Mutating a minibinder against the ribonuclease VapC

VapC is a bacterial ribonuclease of a family known for its role in toxin–antitoxin systems. The site considered here is formed mainly by its helices and neighbouring loops, and has both hydrophobic and acidic patches.

Target sequence: MPNSIVCVDASYVLRLLGSASPEAAPVQMWVESHEQGKIAVAPGLLYYEVVNALHRYVVKGQLTAAEARQLLELALDLEIELHSELDIHHQAFRMAEELALPAAYDAHYLALAKRLGAELWTADQRLARVASTVVDIVVVP

Starting minibinder, 73 residues: QKETDSDSKKTLIIRVLLRARLRFYSMFRRFIKAINNNGGIPIDEETRRALFKIFRKIFKEILNELQEILAAQ

In silico complex, binder last:
Amino acid sequence: MPNSIVCVDASYVLRLLGSASPEAAPVQMWVESHEQGKIAVAPGLLYYEVVNALHRYVVKGQLTAAEARQLLELALDLEIELHSELDIHHQAFRMAEELALPAAYDAHYLALAKRLGAELWTADQRLARVASTVVDIVVVP
Amino acid sequence: QKETDSDSKKTLIIRVLLRARLRFYSMFRRFIKAINNNGGIPIDEETRRALFKIFRKIFKEILNELQEILAAQ
């Protein structure tokens, strides 16, 4: 039975989409999750953040608009379960205060991961340093 | 054609094929969901892993052939 869950944030998803090698850590982790039958989850805000990041890459000239659209379609196709229960926002606010985070967006990923007993996959080392005592975090390069 | 252009084409092909690989894994997840829903009996972990190995082998062969075709044009 599958039954482990992994929580992913936008930075992990963007590293996955931007990888240039099948040996890159985010790619290997993603492939292995399918072999292991893991369910990938994220807060409902995931794709708001992914869309914003892809748009900023286009504005900065780091992607063409056409490539950003293709990457967005791929991101939407990843079969990530989105969780948007209203009470997660109370937990996120509390966690942002307790961890002294400069913004509460990251706290939604932490709150969901903690609620589900899942590790969080991220590319954000600063988040990992602050929050590793409350959530198991795997940082990708 | 310049060596730089060839290197850029190779990099693009690799990225396109990596993205296609991710879509294949999404297809696998949807396929497992369809079997579980249509059969009424969830497949067990051993069977799911066996199906995953088959999908991975087939997708690897398809991607290798696509890489050869794209690199030749």
């Amino acid at each position: 039975m599958p039954n482990s869950i992994v929580c992913v944030d936008a930075s992990y998803v963007l590293r996955l989409l931007g990888s240039a090698s099948p040996e890159a850590a985010p790619v290997q982790m993603w492939v292995e999750s399918h072999e292991q039958g893991k369910i990938a989850v994220a807060p409902g805000l995931l794709y708001y953040e992914v869309v914003n990041a892809l748009h900023r890459y286009v504005v900065k000239g780091q992607l063409t608009a056409a490539e950003a659209r293709q990457l967005l379609e791929l991101a939407l196709d990843l079969e990530i379960e989105l969780h948007s229960e209203l009470d997660i926002h109370h937990q996120a606010f509390r966690m942002a205060e307790e961890l002294a985070l400069p913004a509460a967006y990251d706290a939604h990923y932490l709150a969901l991961a903690k609620r589900l007993g899942a590790e969080l996959w991220t590319a954000d080392q600063r988040l990992a340093r602050v929050a590793s005592t409350v959530v198991d975090i795997v940082v990708v390069p | 054609q310049k060596e730089t252009d060839s290197d850029s084409k190779k990099t693009l092909i690799i990225r396109v094929l990596l993205r296609a690989r991710l879509r294949f894994y999404s297809m696998f997840r949807r396929f497992i969901k369809a079997i579980n829903n249509n059969g009424g009996i969830p497949i067990d972990e051993e069977t799911r892993r066996a199906l995953f190995k088959i999908f991975r082998k087939i997708f690897k062969e398809i991607l290798n052939e696509l890489q050869e075709i794209l690199a030749a044009q």

The binder's first helix lay across the target's Leu16, Leu74, His34, Asp77 and Glu79, while its second helix met the target near Glu35. All structures and outcomes below were computed, and none comes from an assay. Each variant was compared with the parent, the best design up to that point, beginning with the starting sequence.

The binder mutations Phe28→Met/Arg30→Asp gave a far poorer predicted binder, with no reliable pose. In the parent, Phe28 only grazed the target's His34, whereas Arg30 formed salt bridges with the target's Asp77 and Glu79. Placing an acid beside those acids probably turned attraction into repulsion, although the methionine may also have contributed.

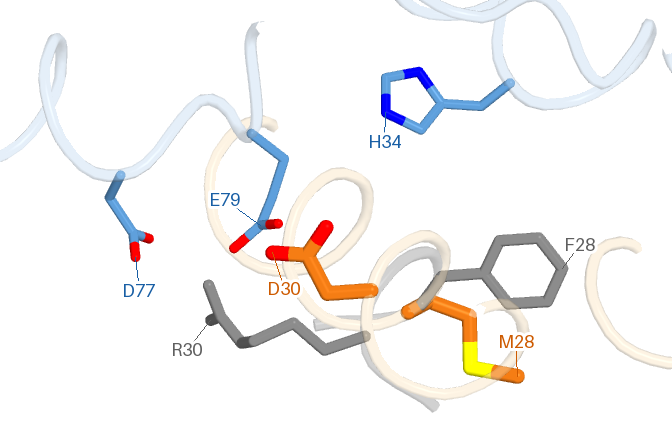
Arg30→Asp/Phe28→Met laid onto the parent's pose near His34, Asp77 and Glu79, with old side chains in gray, new ones in orange and target residues in blue. These views use one predicted model apiece and draw its polar contacts as dashes; a bond that most other predictions lack is treated as absent in the text.

With Ser26→Lys, the design was a much poorer predicted binder and could not be placed confidently. The serine had sat against the target's Asp77 and hydrogen-bonded to its backbone. Lysine might seem a good match for an acidic patch, but this close approach probably leaves too little room for it.

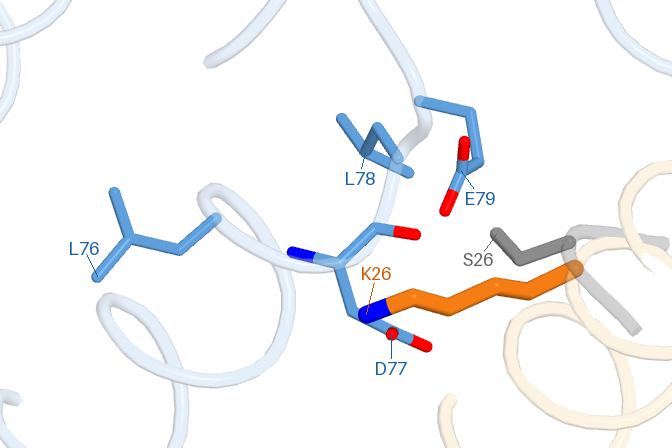
Ser26→Lys laid onto the parent's pose beside the target's Asp77, Leu78 and Glu79.

Leu63→Lys, in the second helix, made a far poorer predicted binder with an uncertain pose. Leu63 had no steady contact with the target, so the interface does not explain the result. A charge here may disturb the packing between the binder's own helices.

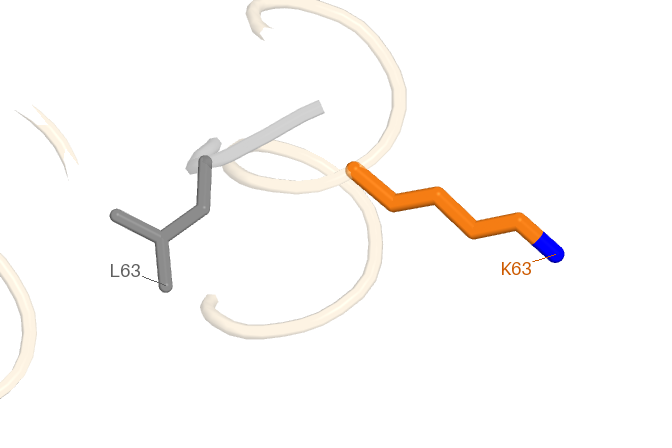
Leu63→Lys laid onto the parent's pose, with no target residue near enough to be drawn.

The Leu22→His variant was a much poorer predicted binder, and its placement was unreliable. Leu22 had rested on the target's Leu16 and Leu74. A rigid, polar ring is presumably a poor substitute for leucine against such a hydrophobic surface.

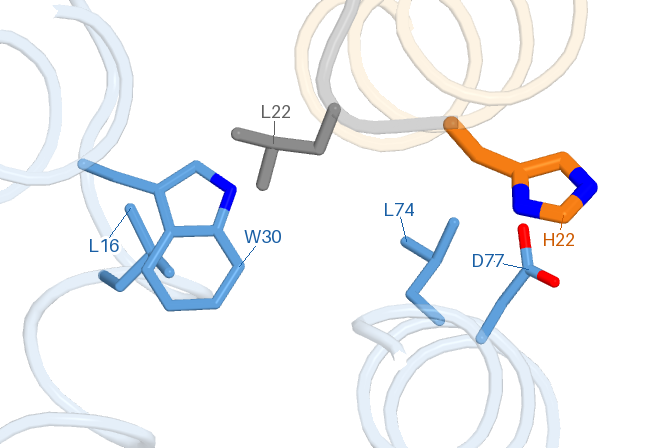
Leu22→His with the target's Leu16, Trp30, Leu74 and Asp77.

Arg29→Leu produced a far poorer predicted binder that lacked a dependable pose. The arginine had lain against the target's His34, hydrogen-bonding both to that residue and to the backbone of the target's Lys38. Leucine is shorter and its side chain cannot form hydrogen bonds, which likely accounts for the loss.

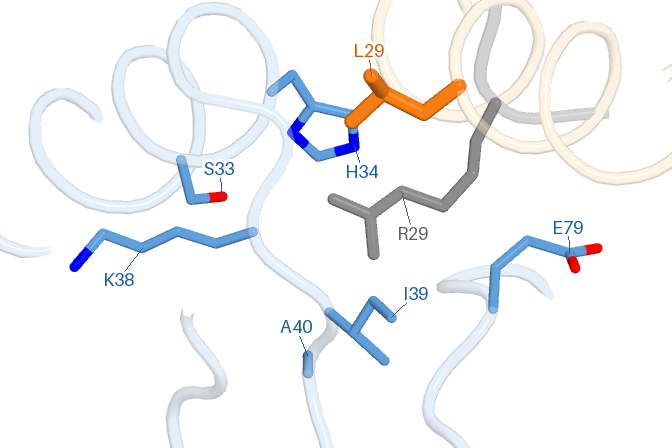
Arg29→Leu laid onto the parent's pose near the target's His34, Lys38 and Glu79.

After Phe52→Lys, the design was a much poorer predicted binder, with no clear position on the target. Phe52 had covered the target's His34 and Glu35 from the second helix. Lysine could in principle pair with the glutamate, so the result suggests that broad nonpolar contact matters more here than charge.

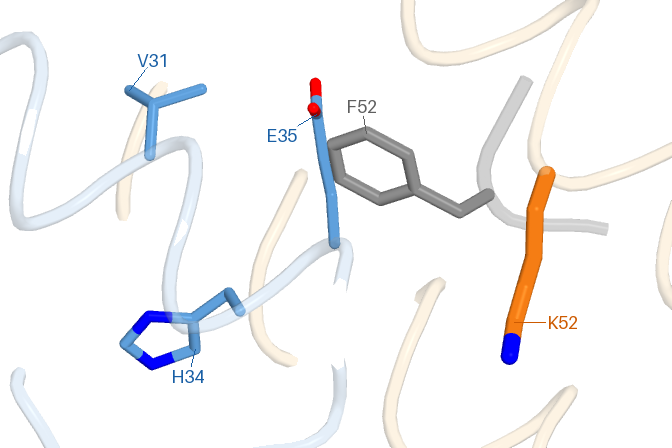
Phe52→Lys with the target's Val31, His34 and Glu35.

Arg48→Tyr/Ile58→Asn was about as good a predicted binder as the parent, which was retained. Arg48 had hydrogen-bonded to the backbone of the target's His34 and Glu35. Tyrosine kept the bond to His34, lost the one to Glu35 and leaned on the target's Gly37, while the binder's Ser26 no longer packed against the target's Asp77. Position 58 made no steady contact in either form. Gains and losses may simply have balanced.

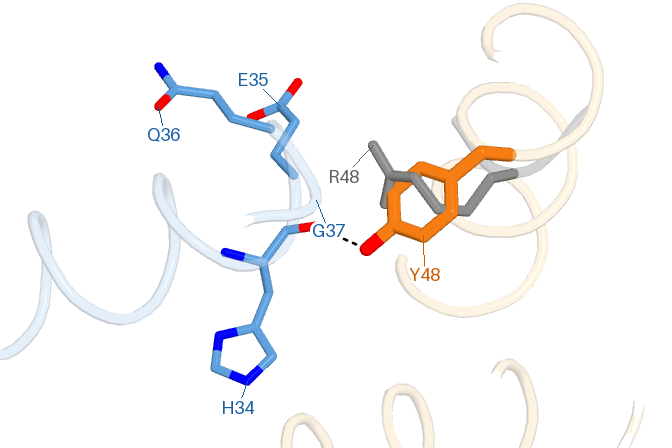
Arg48→Tyr beside the target's His34, Glu35, Gln36 and Gly37.

Leu18→Phe/Arg30→Asn yielded a far poorer predicted binder without a trustworthy pose. Leu18 had lain on the target's loop at Ala20, Ser21 and Pro22, which a larger ring might crowd. Asparagine at position 30 cannot make arginine's salt bridges with the target's Asp77 and Glu79. Either mutation could be responsible.

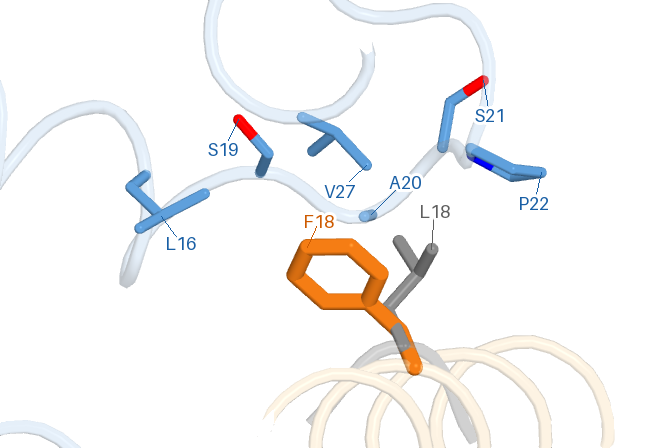
Leu18→Phe near the target's Ser19, Ala20, Ser21 and Pro22.

The pair Leu22→Pro/Tyr25→Phe was a much poorer predicted binder and could not be positioned with confidence. Leu22 had contacted the target's Leu16 and Leu74, and Tyr25 the target's Val31 and His34. Proline tends to break a helix and is the likelier culprit, but the loss of the tyrosine hydroxyl was not tested alone.

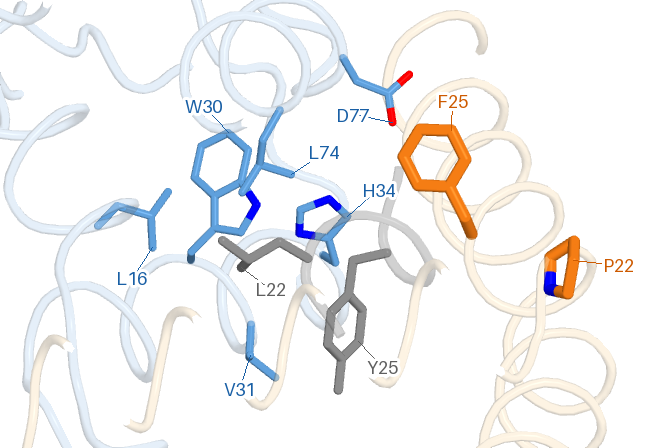
Tyr25→Phe/Leu22→Pro laid onto the parent's pose near the target's Leu16, Val31, His34 and Leu74.

Arg21→Phe/Leu22→Gly gave a poorer predicted binder, with an unreliable pose. Arg21 had only brushed the target's Pro22 and Val31. Glycine removes the side chain that met the target's Leu16 and Leu74 and makes a helix more flexible, a plausible cause that cannot be separated from the effect of the new phenylalanine.

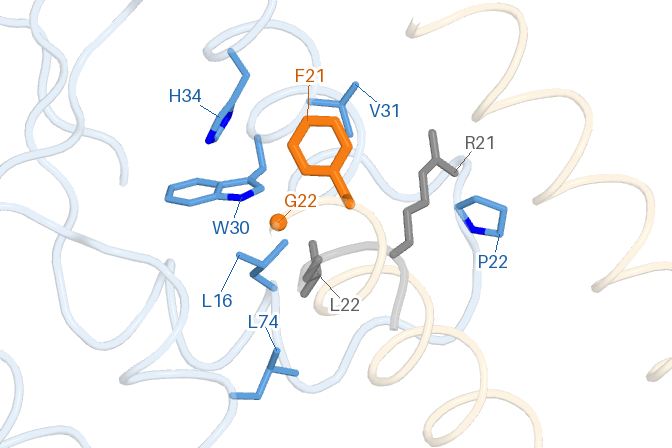
Arg21→Phe/Leu22→Gly with the target's Leu16, Pro22, Val31 and Leu74.

With Arg19→Gln/Arg48→Gln, the design became a far poorer predicted binder whose placement was uncertain. Arg19 had stretched over the target's Leu71 and Leu74, a reminder that arginine's long stem can serve as a hydrophobic surface. Arg48 had bonded to the target's backbone at His34 and Glu35. The shorter glutamine may fall short at either position.

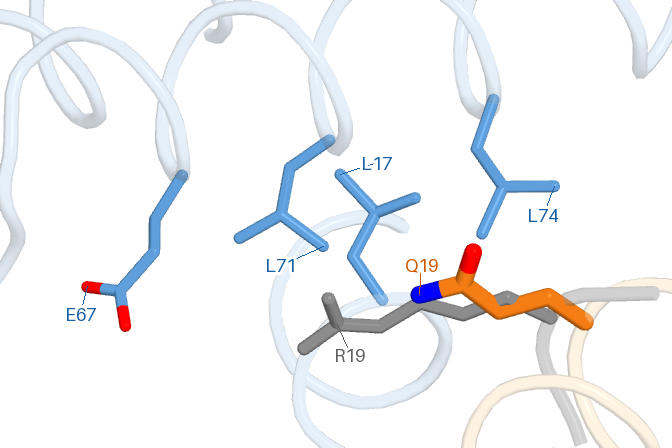
Arg19→Gln near the target's Leu17, Glu67, Leu71 and Leu74.

Leu18→Lys/Arg30→Tyr was a much poorer predicted binder, and no convincing pose emerged. It put a charge where leucine had met the target's Ala20, Ser21 and Pro22, and removed the salt bridges to the target's Asp77 and Glu79. The three replacements of Arg30 had all fared badly, which points to a need for that arginine, though each came with another mutation.

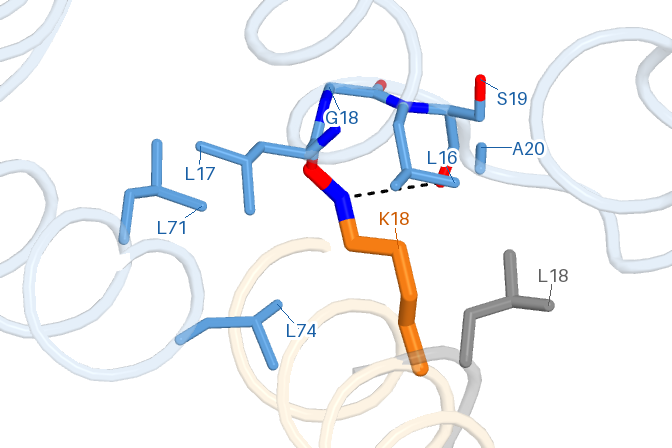
Leu18→Lys near the target's Leu16, Ser19, Ala20 and Leu74.

Arg48→His made a better predicted binder and became the parent. Histidine preserved the hydrogen bonds to the backbone of the target's His34 and Glu35 and added contact with the target's Gly37. Elsewhere, the binder's Tyr25 gained a backbone hydrogen bond with the target's His34 and its Phe28 settled against the same residue, while its Arg56 lost a salt bridge to the target's Glu35. A compact ring that can still donate hydrogen bonds may let the helices seat more closely.

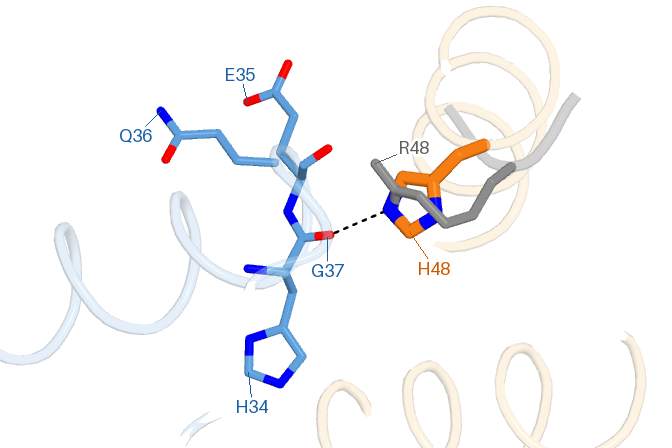
Arg48→His beside the target's His34, Glu35, Gln36 and Gly37.

On the His48 parent, Ser8→Arg/Ile14→Gln gave a better predicted binder, and both mutations were carried forward. Position 8 had no steady target contact before or after. Ile14 had grazed the target's Ala20, and glutamine lightly touched both that residue and the target's Pro22, while the binder's Leu18 moved off the target's Ala20 and Ser21. These small shifts do not explain the gain, and neither mutation can be credited alone.

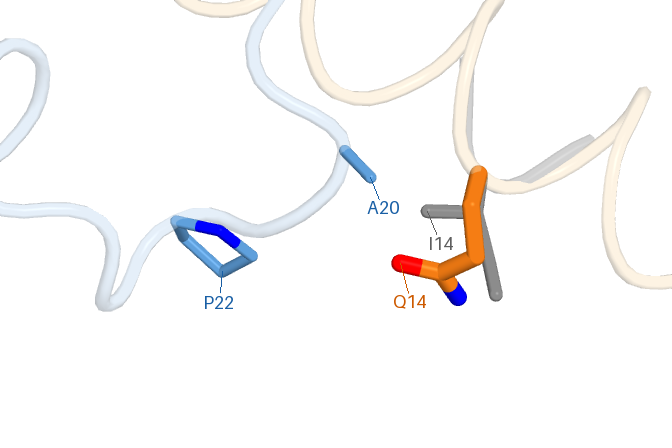
Ile14→Gln near the target's Ala20 and Pro22.

Leu18→Ala was a better predicted binder and was adopted as the parent. The leucine had by now been lying against the target's Ser19 and Val27, and alanine met the target's Ala20 instead. The binder's Arg21 gained contact with the target's Pro22 and its Phe52 with the target's Val31, while its Glu45 left the target's Met1. A small side chain probably lets the helix nestle against this loop, which would also fit the earlier results with phenylalanine and lysine.

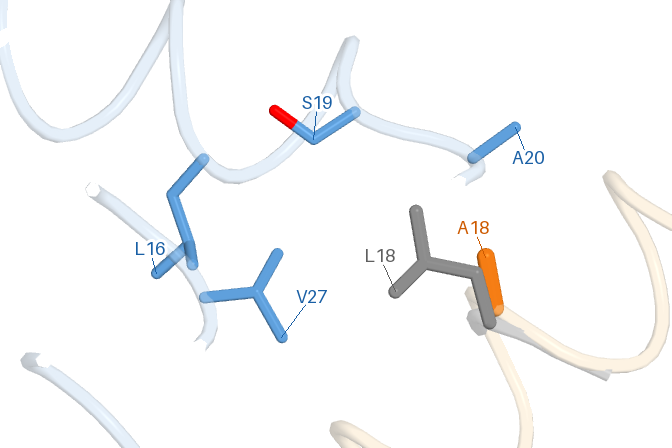
Leu18→Ala with the target's Leu16, Ser19, Ala20 and Val27.

Arg21→Leu turned this parent into a far poorer predicted binder. Arginine had rested on the target's Pro22, whereas leucine turned to the target's Val31. The binder's Arg49 and Arg56 picked up contacts with the target's Glu35, and Arg56 also with Val31. However, the binder's Phe28 and His48 lost contacts with the target's His34, and its Arg29 stopped packing on the target's Glu79. The new hydrophobic contact seems to have come at the cost of a better overall fit.

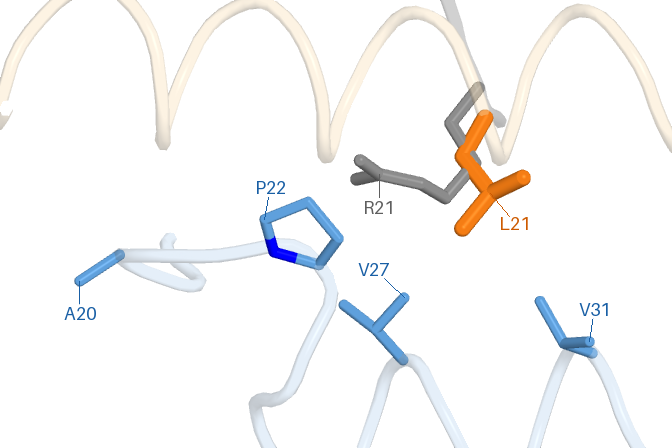
Arg21→Leu among the target's Ala20, Pro22, Val27 and Val31.

Arg23→Ala/Arg29→Lys resulted in a much poorer predicted binder, which took up a different pose. Arg23 had formed salt bridges with the target's Glu73 and Asp77 and lain on its Leu74, but alanine made no steady contact. Lys29 paired with those same acids, abandoning arginine's contacts with the target's His34, Lys38 and Glu79. The binder may have shifted to satisfy the vacated charges, though the share of each mutation is unknown.

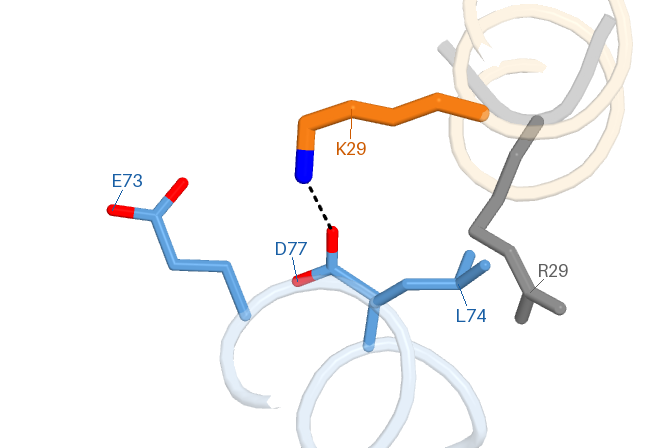
Arg29→Lys near the target's Glu73, Leu74 and Asp77, with the parent laid onto the new pose.

The Arg21→Leu/Arg56→Met variant was a far poorer predicted binder. Leu21 again traded the target's Pro22 for its Val31, which Met56 only skimmed, and Arg56 had made no steady contact in the parent. The binder gained a backbone hydrogen bond from its Arg15 to the target's Ala20 and a salt bridge from its Arg29 to the target's Glu79. It lost the links from its Arg23, Phe28 and Arg29 to the target's Asp77, His34 and Lys38 backbone, respectively. Since Arg21→Leu had a similar outcome alone, it probably explains the result.

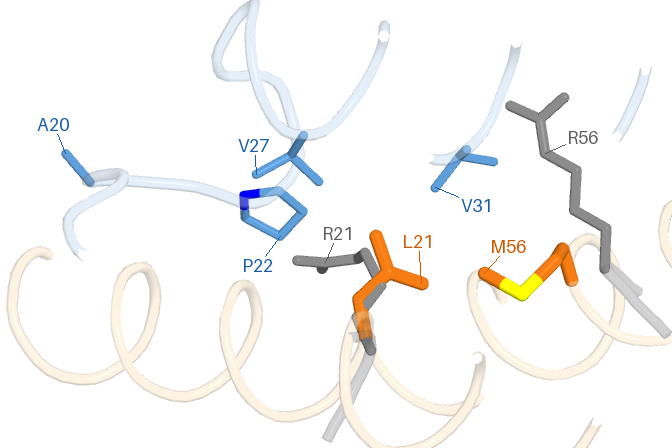
Arg21→Leu/Arg56→Met with the target's Ala20, Pro22, Val27 and Val31.

The best design overall carried Ser8→Arg/Ile14→Gln/Leu18→Ala/Arg48→His. It was a far better predicted binder than the starting design, with a confidently modelled interface.

Final sequence: QKETDSDRKKTLIQRVLARARLRFYSMFRRFIKAINNNGGIPIDEETHRALFKIFRKIFKEILNELQEILAAQ

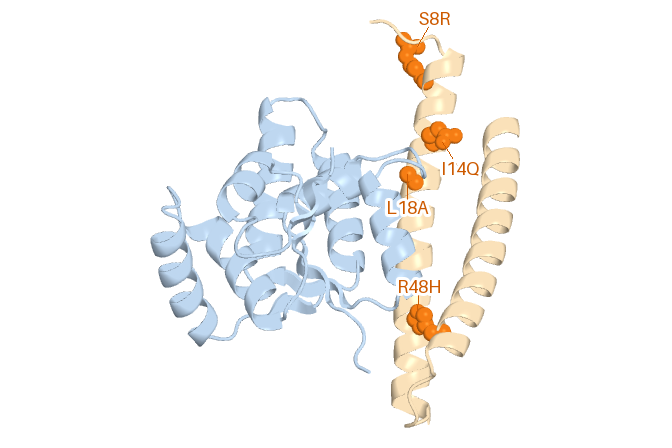
The whole final complex, with the target in pale blue, the binder in pale orange and the side chains that differ from the start as orange spheres.

For this target, the predictions favor a hydrophobic centre flanked by well-placed arginines. The binder's Leu22 and the stem of its Arg19 cover the patch formed by the target's Leu16, Leu71 and Leu74, while its aromatic Tyr25, Phe28 and Phe52 gather around the target's His34 and Val31. The binder's Arg23, Arg30 and Lys33 supply positive charge for the target's Glu73, Asp77 and Glu79, and its Arg49 pairs with the target's Glu35. Hydrogen bonds to the target's backbone are best served by arginine at binder position 29, a small serine at 26 and histidine at 48. Beside the target's Ala20 and Pro22, the predictions favor alanine at binder position 18 and arginine at 21.

They disfavor a polar residue at binder position 22, leucine at 21 or 29, and lysine at 26, 52 or even 63, away from the interface. On the weaker evidence of paired mutations, they also argue against bulk at 18, helix breakers at 22 and removing the positive charges that face the target's acidic patch.